The surface this binder covers on RuvC, a Holliday junction resolvase from Nocardioidaceae, is mostly helical. Nonpolar side chains run through it, with charged and polar residues, a loop and a little strand around them. The binder is a 63-residue miniprotein that lays two helices across this surface.

The target sequence is: MLRVLGANATAGTLWFVIADDAVLSTPDTVSFQLASGKSRSDALRAGADELAAFLQRHKVDRVALAEPQPTQTTYQSLLGRMTVEIVLEFGASAVGIELERVSRQRIKASLGLDGRGSTSDFAKTYIDEPLAPHWTKKRDVAAMAALACS

The binder starts as: LFIEIFSYYYDVYQYFLSRLRARRRRSRDGRRGRRRSRARSRRALRRFAERLEAIIRELIDDD

Predicted structure:
Amino acid sequence: MLRVLGANATAGTLWFVIADDAVLSTPDTVSFQLASGKSRSDALRAGADELAAFLQRHKVDRVALAEPQPTQTTYQSLLGRMTVEIVLEFGASAVGIELERVSRQRIKASLGLDGRGSTSDFAKTYIDEPLAPHWTKKRDVAAMAALACS
Amino acid sequence: LFIEIFSYYYDVYQYFLSRLRARRRRSRDGRRGRRRSRARSRRALRRFAERLEAIIRELIDDD
Repeated sequence: MLRVLGANATAGTLWFVIADDAVLSTPDTVSFQLASGKSRSDALRAGADELAAFLQRHKVDRVALAEPQPTQTTYQSLLGRMTVEIVLEFGASAVGIELERVSRQRIKASLGLDGRGSTSDFAKTYIDEPLAPHWTKKRDVAAMAALACS
Repeated sequence: LFIEIFSYYYDVYQYFLSRLRARRRRSRDGRRGRRRSRARSRRALRRFAERLEAIIRELIDDD
């Protein structure tokens, strides 16, 4: 069927969950950060290559990237987030894998959710079995994005 | 790819700046304060746009 990689960025780290026919699982790597011991140019290019290989290795058909949460409050945090999101988009593009940005509203509509709350709040009741590690406000959001595009 | 990514993140940052301006308006009142706040926001947006462009161009450029 369709294998969707859910992704969510927090302050320069991407968090991942795989939804394979809406069944959640953990890829061999749960997170991604840019390399710290390289020049910026080397880190960006190495990161895109790493993510492209990751997507191919897991046979990902589509990437569902959760849009920013309203809790982003600093320039450095926002810059870090968008940098890794851009690197992921270029990695996906390099191997012909579509990436969609998924809003909180789209997640609600796709999964038949209503009411107030963050995507992480909705995950608490929508997903019965949280995955380890790094679930709350990180991979739970990635999972909700993946399920919305499943 | 460049235009789509650039436009999206430019708008995200512009929204971020508008929220900062709203907070500063509550603590600073007057035309001079509002002019200075808008000028700071324009400078920050130009700086951000340059950083964003640099990131995208490094990923697009191939030898």

Every structure and every change in binding described here comes from a computer model judging predicted interfaces, not from measurement. Each mutant is made from the best design so far, called the template, and compared with it.

What happens with I5V/F48A, which shortens a nonpolar side chain on each binder helix? The mutant is far less likely to bind, by the model, and is dropped. In the template, Ile5 rests on the target's Ile86, Glu89 and Phe90, while binder Phe48 lies against the target's Tyr75 and Met82. The mutant cannot be placed reliably on the target. Lost nonpolar packing is a plausible cause, but this pair alone cannot show which mutation matters.

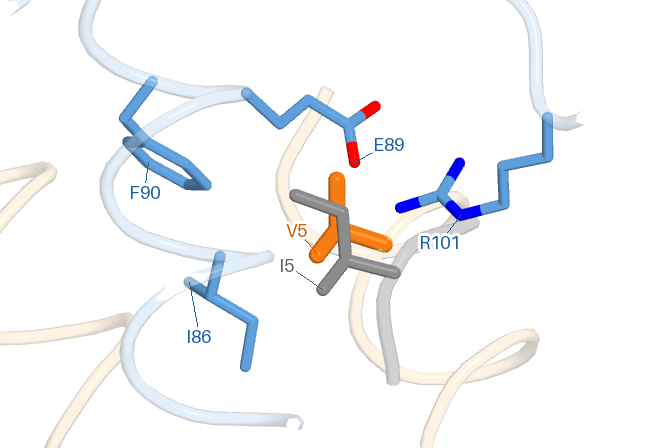
The I5V site, with the old side chain in gray, the new one in orange, and target residues Ile86, Glu89, Phe90 and Arg101 in blue. Dashes in these pictures mark polar contacts in a single prediction; only those that persist from model to model count as bonds in the text.

How does Q14A fare, trading a glutamine in the first helix for alanine? It scores about level with the template, which stays unchanged. Neither side chain keeps a lasting contact with the target. A hydrogen bond appears elsewhere, from the backbone of binder Asp61 to target Arg45, without evident benefit.

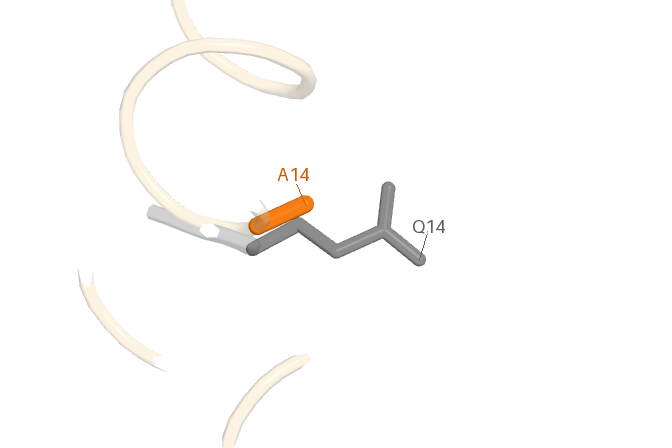
The Q14A site, with no target residue near enough to draw.

What about L1F/V12K, with a ring at the binder's N-terminus and a positive charge in its first helix? The pair is predicted to boost binding and becomes the template. Phe1 keeps the leucine's contacts with target Glu89 and Phe90 and also reaches Ser93. Where Val12 only grazes target Leu78, Lys12 forms a salt bridge with target Glu67. Binder Ile56 loses touch with target Ile86. The broader packing, the charge pairing or both could explain the gain.

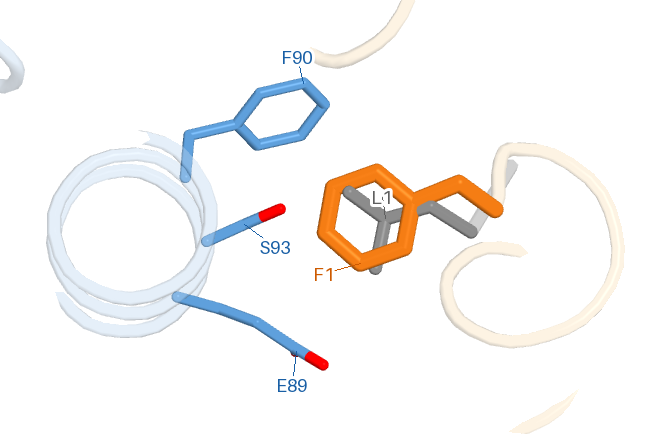
L1F beside target residues Glu89, Phe90 and Ser93.

What does reversing a charge in the second helix with R51D do? This mutant comes out ahead in the prediction and is carried forward. Arg51 leans on target Leu79 but sits near another positive charge, target Arg40. Asp51 retains the Leu79 contact and hydrogen-bonds to target Tyr75. Relief of repulsion and the new bond probably outweigh the loss of a salt bridge between binder Glu58 and target Arg45.

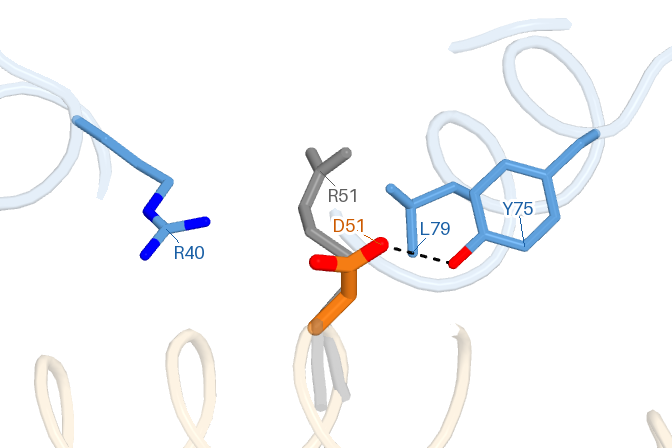
R51D among target residues Arg40, Tyr75 and Leu79.

How does the first helix respond to Y9T, which swaps an aromatic residue for a small polar one? The calculation strongly disfavors it, so the tyrosine stays. Tyr9 nestles against the target's Met82, Glu85 and Ile86 and hydrogen-bonds to Glu85. With threonine, no dependable bound arrangement emerges. Although it also has a hydroxyl, it is probably too short to fill the same space.

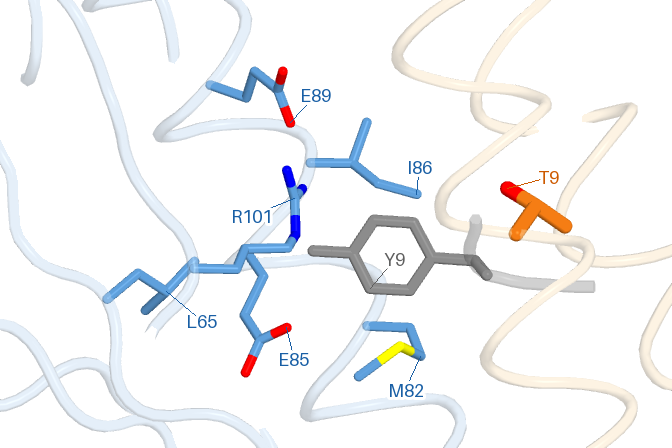
Y9T with nearby target residues, including Met82, Glu85, Ile86 and Arg101.

And Y9L, which puts a nonpolar, helix-friendly residue at the same position? It scores far below the template and is discarded. The model again finds no convincing complex to replace the one in which Tyr9 meets target Met82, Glu85 and Ile86. Hydrophobicity alone seems insufficient here, and what is missing could be the ring or its hydrogen bond.

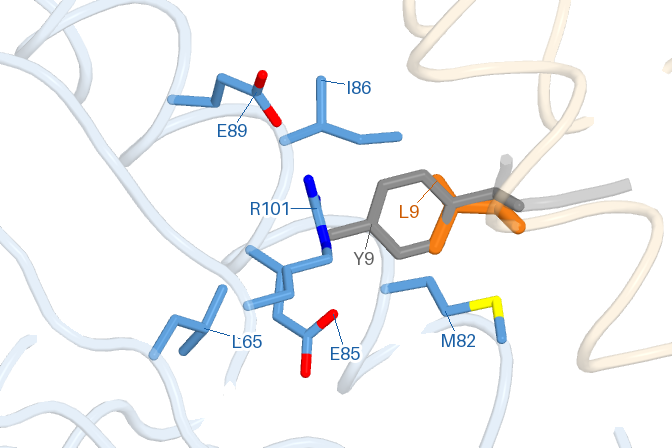
Y9L with surrounding target residues, including Leu65, Met82, Glu85 and Ile86.

What follows from L59Y, near the end of the second helix? It is predicted to diminish binding sharply, and the leucine is retained. Leu59 sits among the target's Leu44, Ile86, Val87 and Phe90, an entirely nonpolar cluster. The mutant's position on the target is uncertain, but a longer, rigid side chain with a polar tip would plausibly fit that cluster poorly.

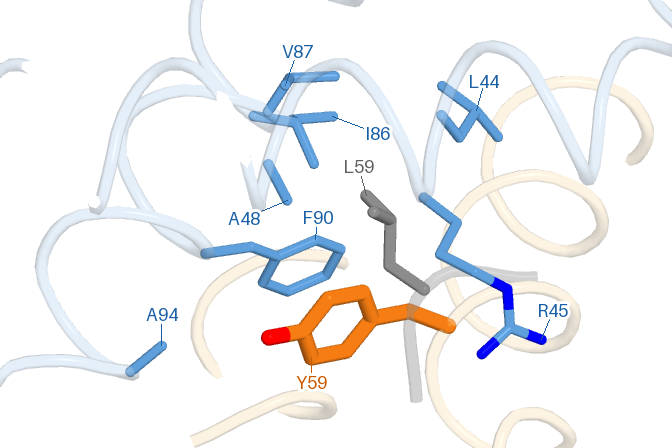
L59Y amid target residues that include Leu44, Ile86, Val87 and Phe90.

Where does L52F/I55R land, adding a ring and a charge to the second helix? It comes out far behind in the prediction, and neither mutation is kept. Leu52 only brushes target Ile86, whereas binder Ile55 lies against the target's Leu44, Leu79, Thr83 and Ile86. The mutant yields no trustworthy placement. Arginine may be costly on this largely nonpolar patch, though crowding by the phenylalanine could also be responsible.

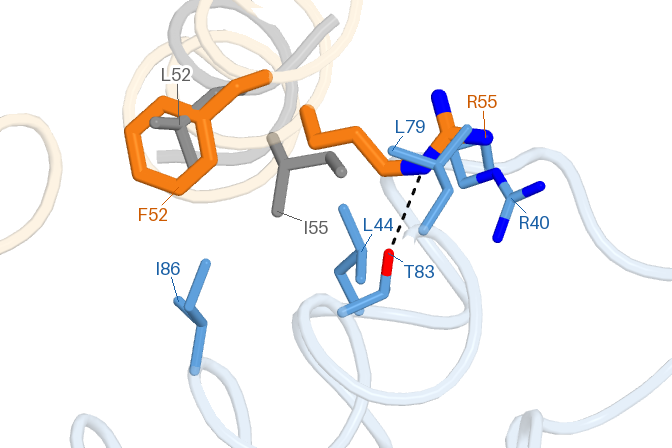
L52F/I55R with target residues Arg40, Leu44, Leu79, Thr83 and Ile86.

What if E58V replaces an acid in the second helix with a small, branched hydrocarbon? The mutant is more likely to bind, by the model, and takes over as the template. Glu58 touches target Ser41 and Leu44, with a hydrogen bond to the serine. Val58 gives up that bond but packs against both residues and target Arg45. Elsewhere, binder Leu52 gains target Met82, and binder Tyr15 leaves target Pro70. Compact nonpolar packing appears to be worth more here than the hydrogen bond.

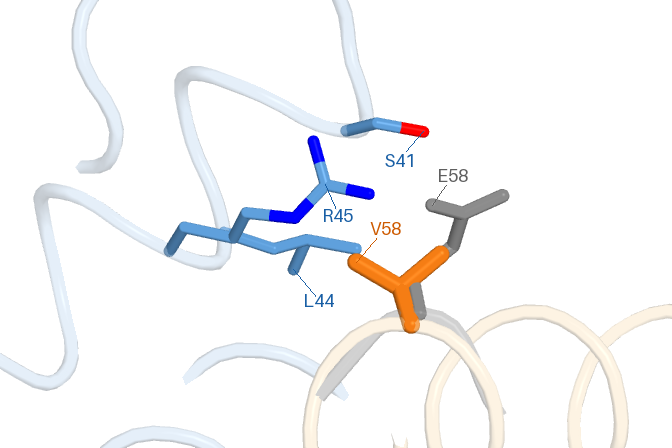
E58V next to target residues Ser41, Leu44 and Arg45.

How does V58A/L59A compare, with neighboring side chains cut back to methyl groups? It scores below the template and is set aside. Ala58 touches target Arg40 and Ser41, bonding to the latter through its backbone, but loses the valine's hold on Leu44 and Arg45. Ala59 keeps target Leu44 and Phe90 while losing Ile86 and Val87. Binder Ile55 and Ile56 also shed contacts, although binder Phe16 gains target Pro70. Thinner nonpolar packing is the likely cost, and it cannot be assigned to either mutation alone.

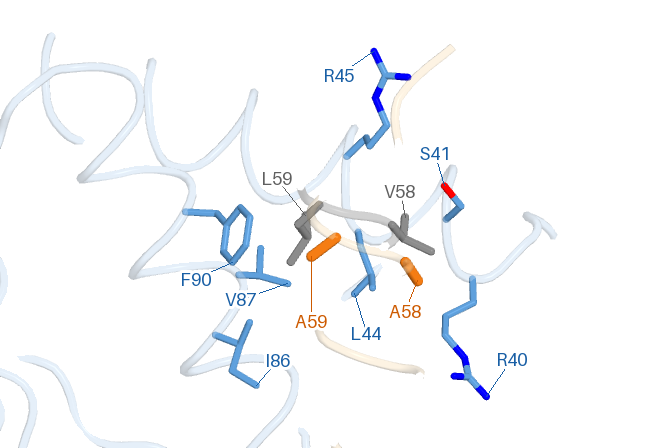
V58A/L59A facing target residues that include Ser41, Leu44, Ile86 and Phe90.

What does the model make of Y9W, exchanging one aromatic residue for a larger one? Predicted binding is about the same, and the template keeps its tyrosine. Here Tyr9 hydrogen-bonds to target Glu85 and Arg101. Trp9 makes neither bond, yet still covers target Met82 and Ile86 and also lies against Pro68 and Glu85. Taken with threonine and leucine, this suggests that a broad aromatic face matters more than those particular hydrogen bonds.

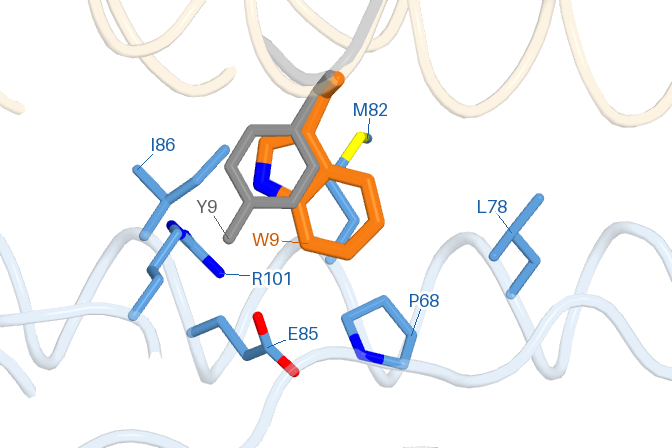
Y9W with target residues including Pro68, Met82, Glu85 and Ile86.

What is the effect of L52M, which puts an unbranched nonpolar side chain in the second helix? It is disfavored by the calculation, so leucine remains. Both residues contact target Met82. Binder Ile55 loses target Ile86, while binder Phe16 gains target Thr73. These shifts do not clearly explain the result, though methionine's flexibility may make it costlier to hold in place.

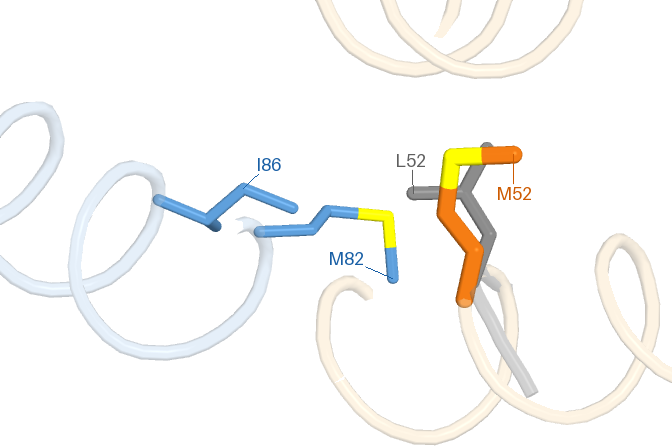
L52M near target residues Met82 and Ile86.

How does R19W turn out, farther along the first helix? The calculation favors it, and it joins the template. Arg19 has no stable partner on the target, whereas Trp19 lies against the target loop at Pro70, Thr71 and Gln72. Binder Tyr15, Phe16 and Phe48 pick up target Pro70, Thr73 and Leu79, respectively, while binder Leu52 and Ile56 lose target Met82 and Ile86. The broad indole ring probably helps by extending the interface over the loop, where proline offers a good surface for aromatic packing.

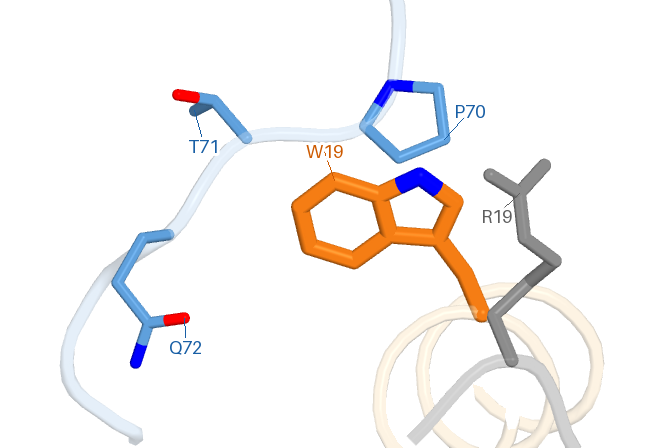
R19W alongside target residues Pro70, Thr71 and Gln72.

What comes of L20D, which places an acid at the next binder position? The prediction hardly moves, and the mutation is not adopted. Leu20 only skims target Gln72, and Asp20 makes no persistent contact, while binder Arg23 comes to rest on Gln72. Position 20 seems too peripheral for this change to matter much.

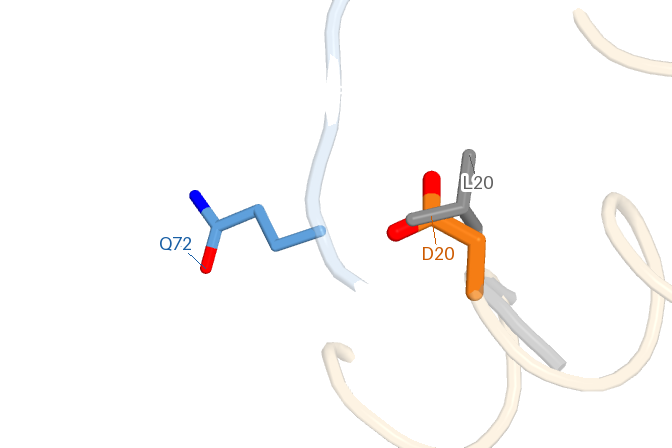
L20D beside target residue Gln72.

How about I5V/A44Q, shortening a side chain in the first helix and lengthening one in the second? The mutant comes out roughly even in the prediction, leaving the template as it is. Val5 holds on to target Ile86 but lacks the isoleucine's contacts with Glu89 and Phe90. Binder position 44 has no consistent target contact as either residue. The lost packing appears dispensable, unless the glutamine somehow compensates.

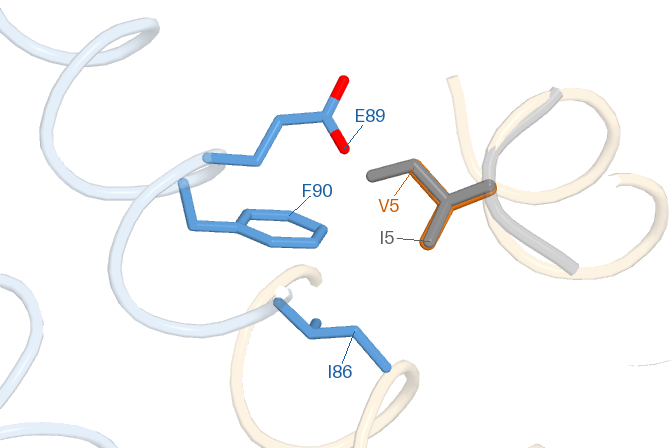
I5V with target residues Ile86, Glu89 and Phe90.

What happens when V58W brings a large ring to the second helix? The mutant is much less likely to bind, by the model, so valine stays. Trp58 still meets target Ser41 and Leu44 but exchanges Arg45 for Arg40, and binder Ile56 comes away from target Phe90. The contacts alone hardly account for so large a drop. The ring's bulk may disturb how the helix seats.

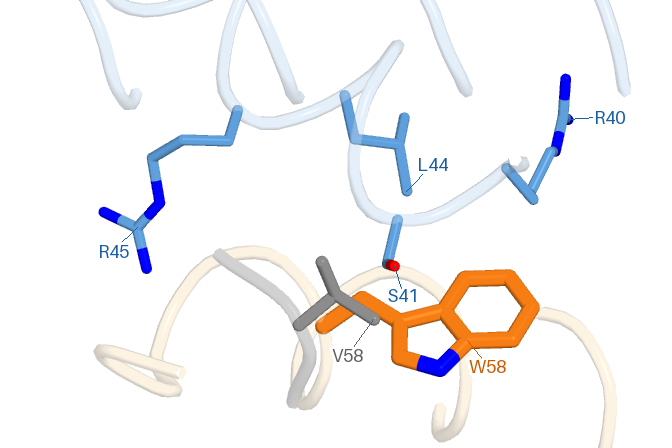
V58W among target residues Arg40, Ser41, Leu44 and Arg45.

What does A44Q do by itself? It leaves predicted binding essentially unchanged and is not kept. Neither alanine nor glutamine engages the target steadily from this position. That makes compensation in I5V/A44Q unlikely and suggests that valine at binder position 5 is simply tolerated.

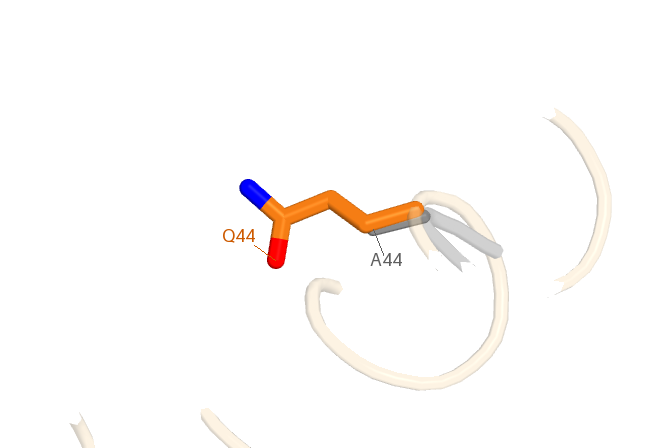
The A44Q site, with no target residue close enough to be shown.

And how does F48A fare alone, removing a ring from the second helix? It scores far below the template, which keeps its phenylalanine. Phe48 spans the target's Tyr75, Leu79 and Met82, while Ala48 scarcely reaches Tyr75. Binder Tyr13 gains a contact with target Met82, apparently too little to replace the ring. This points to F48A as the likely main cause of the drop with I5V/F48A, although that mutant has a different template.

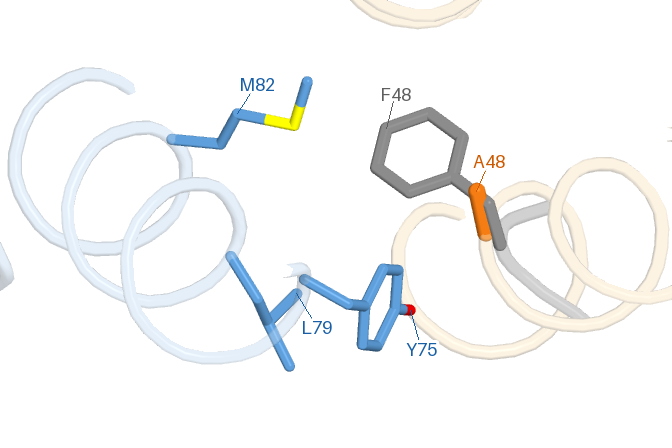
F48A opposite target residues Tyr75, Leu79 and Met82.

The best design overall carries L1F/V12K/R19W/R51D/E58V. It comes out far ahead of the starting binder in the prediction, and its interface is modelled with confidence.

Its sequence is: FFIEIFSYYYDKYQYFLSWLRARRRRSRDGRRGRRRSRARSRRALRRFAEDLEAIIRVLIDDD

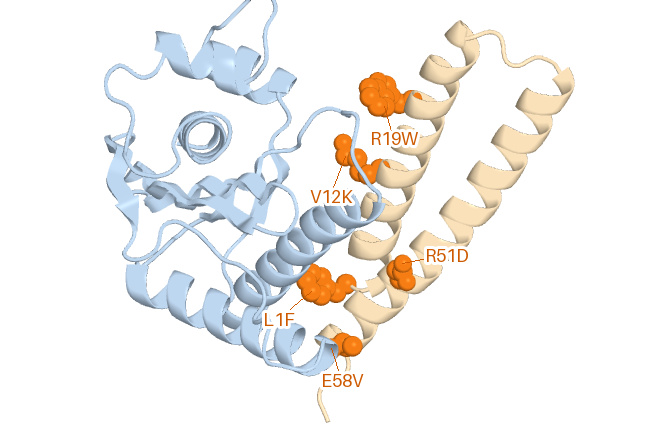
The whole final complex, with the target in pale blue, the binder in pale orange, and side chains that differ from the start as orange spheres.

Against this target, the predictions favor a well-fitted nonpolar core. Binder position 9 calls for a large aromatic residue, tyrosine or tryptophan, over target Met82 and Ile86. Position 48 favors phenylalanine against target Tyr75, Leu79 and Met82, and position 59 favors leucine beside target Leu44, Val87 and Phe90. A compact valine suits binder position 58, and leucine is preferred to methionine at 52. Binder Ile55 also belongs to this core, though its contribution is never tested alone.

Around the core, the predictions favor tryptophan at binder position 19, covering the target loop from Pro70 to Gln72, and aspartate at 51, near target Arg40 and bonded to Tyr75. Binder Phe1 on target Phe90 and binder Lys12 paired with target Glu67 are favored together. Binder positions 5, 14, 20 and 44 tolerate the substitutions tried.

The changes to avoid, by the model, are removing the ring at binder position 9 or 48, putting a bulky ring at 58 or 59, trimming both of those to alanine, combining phenylalanine at 52 with arginine at 55, and leaving a positive charge at 51 next to the target's Arg40.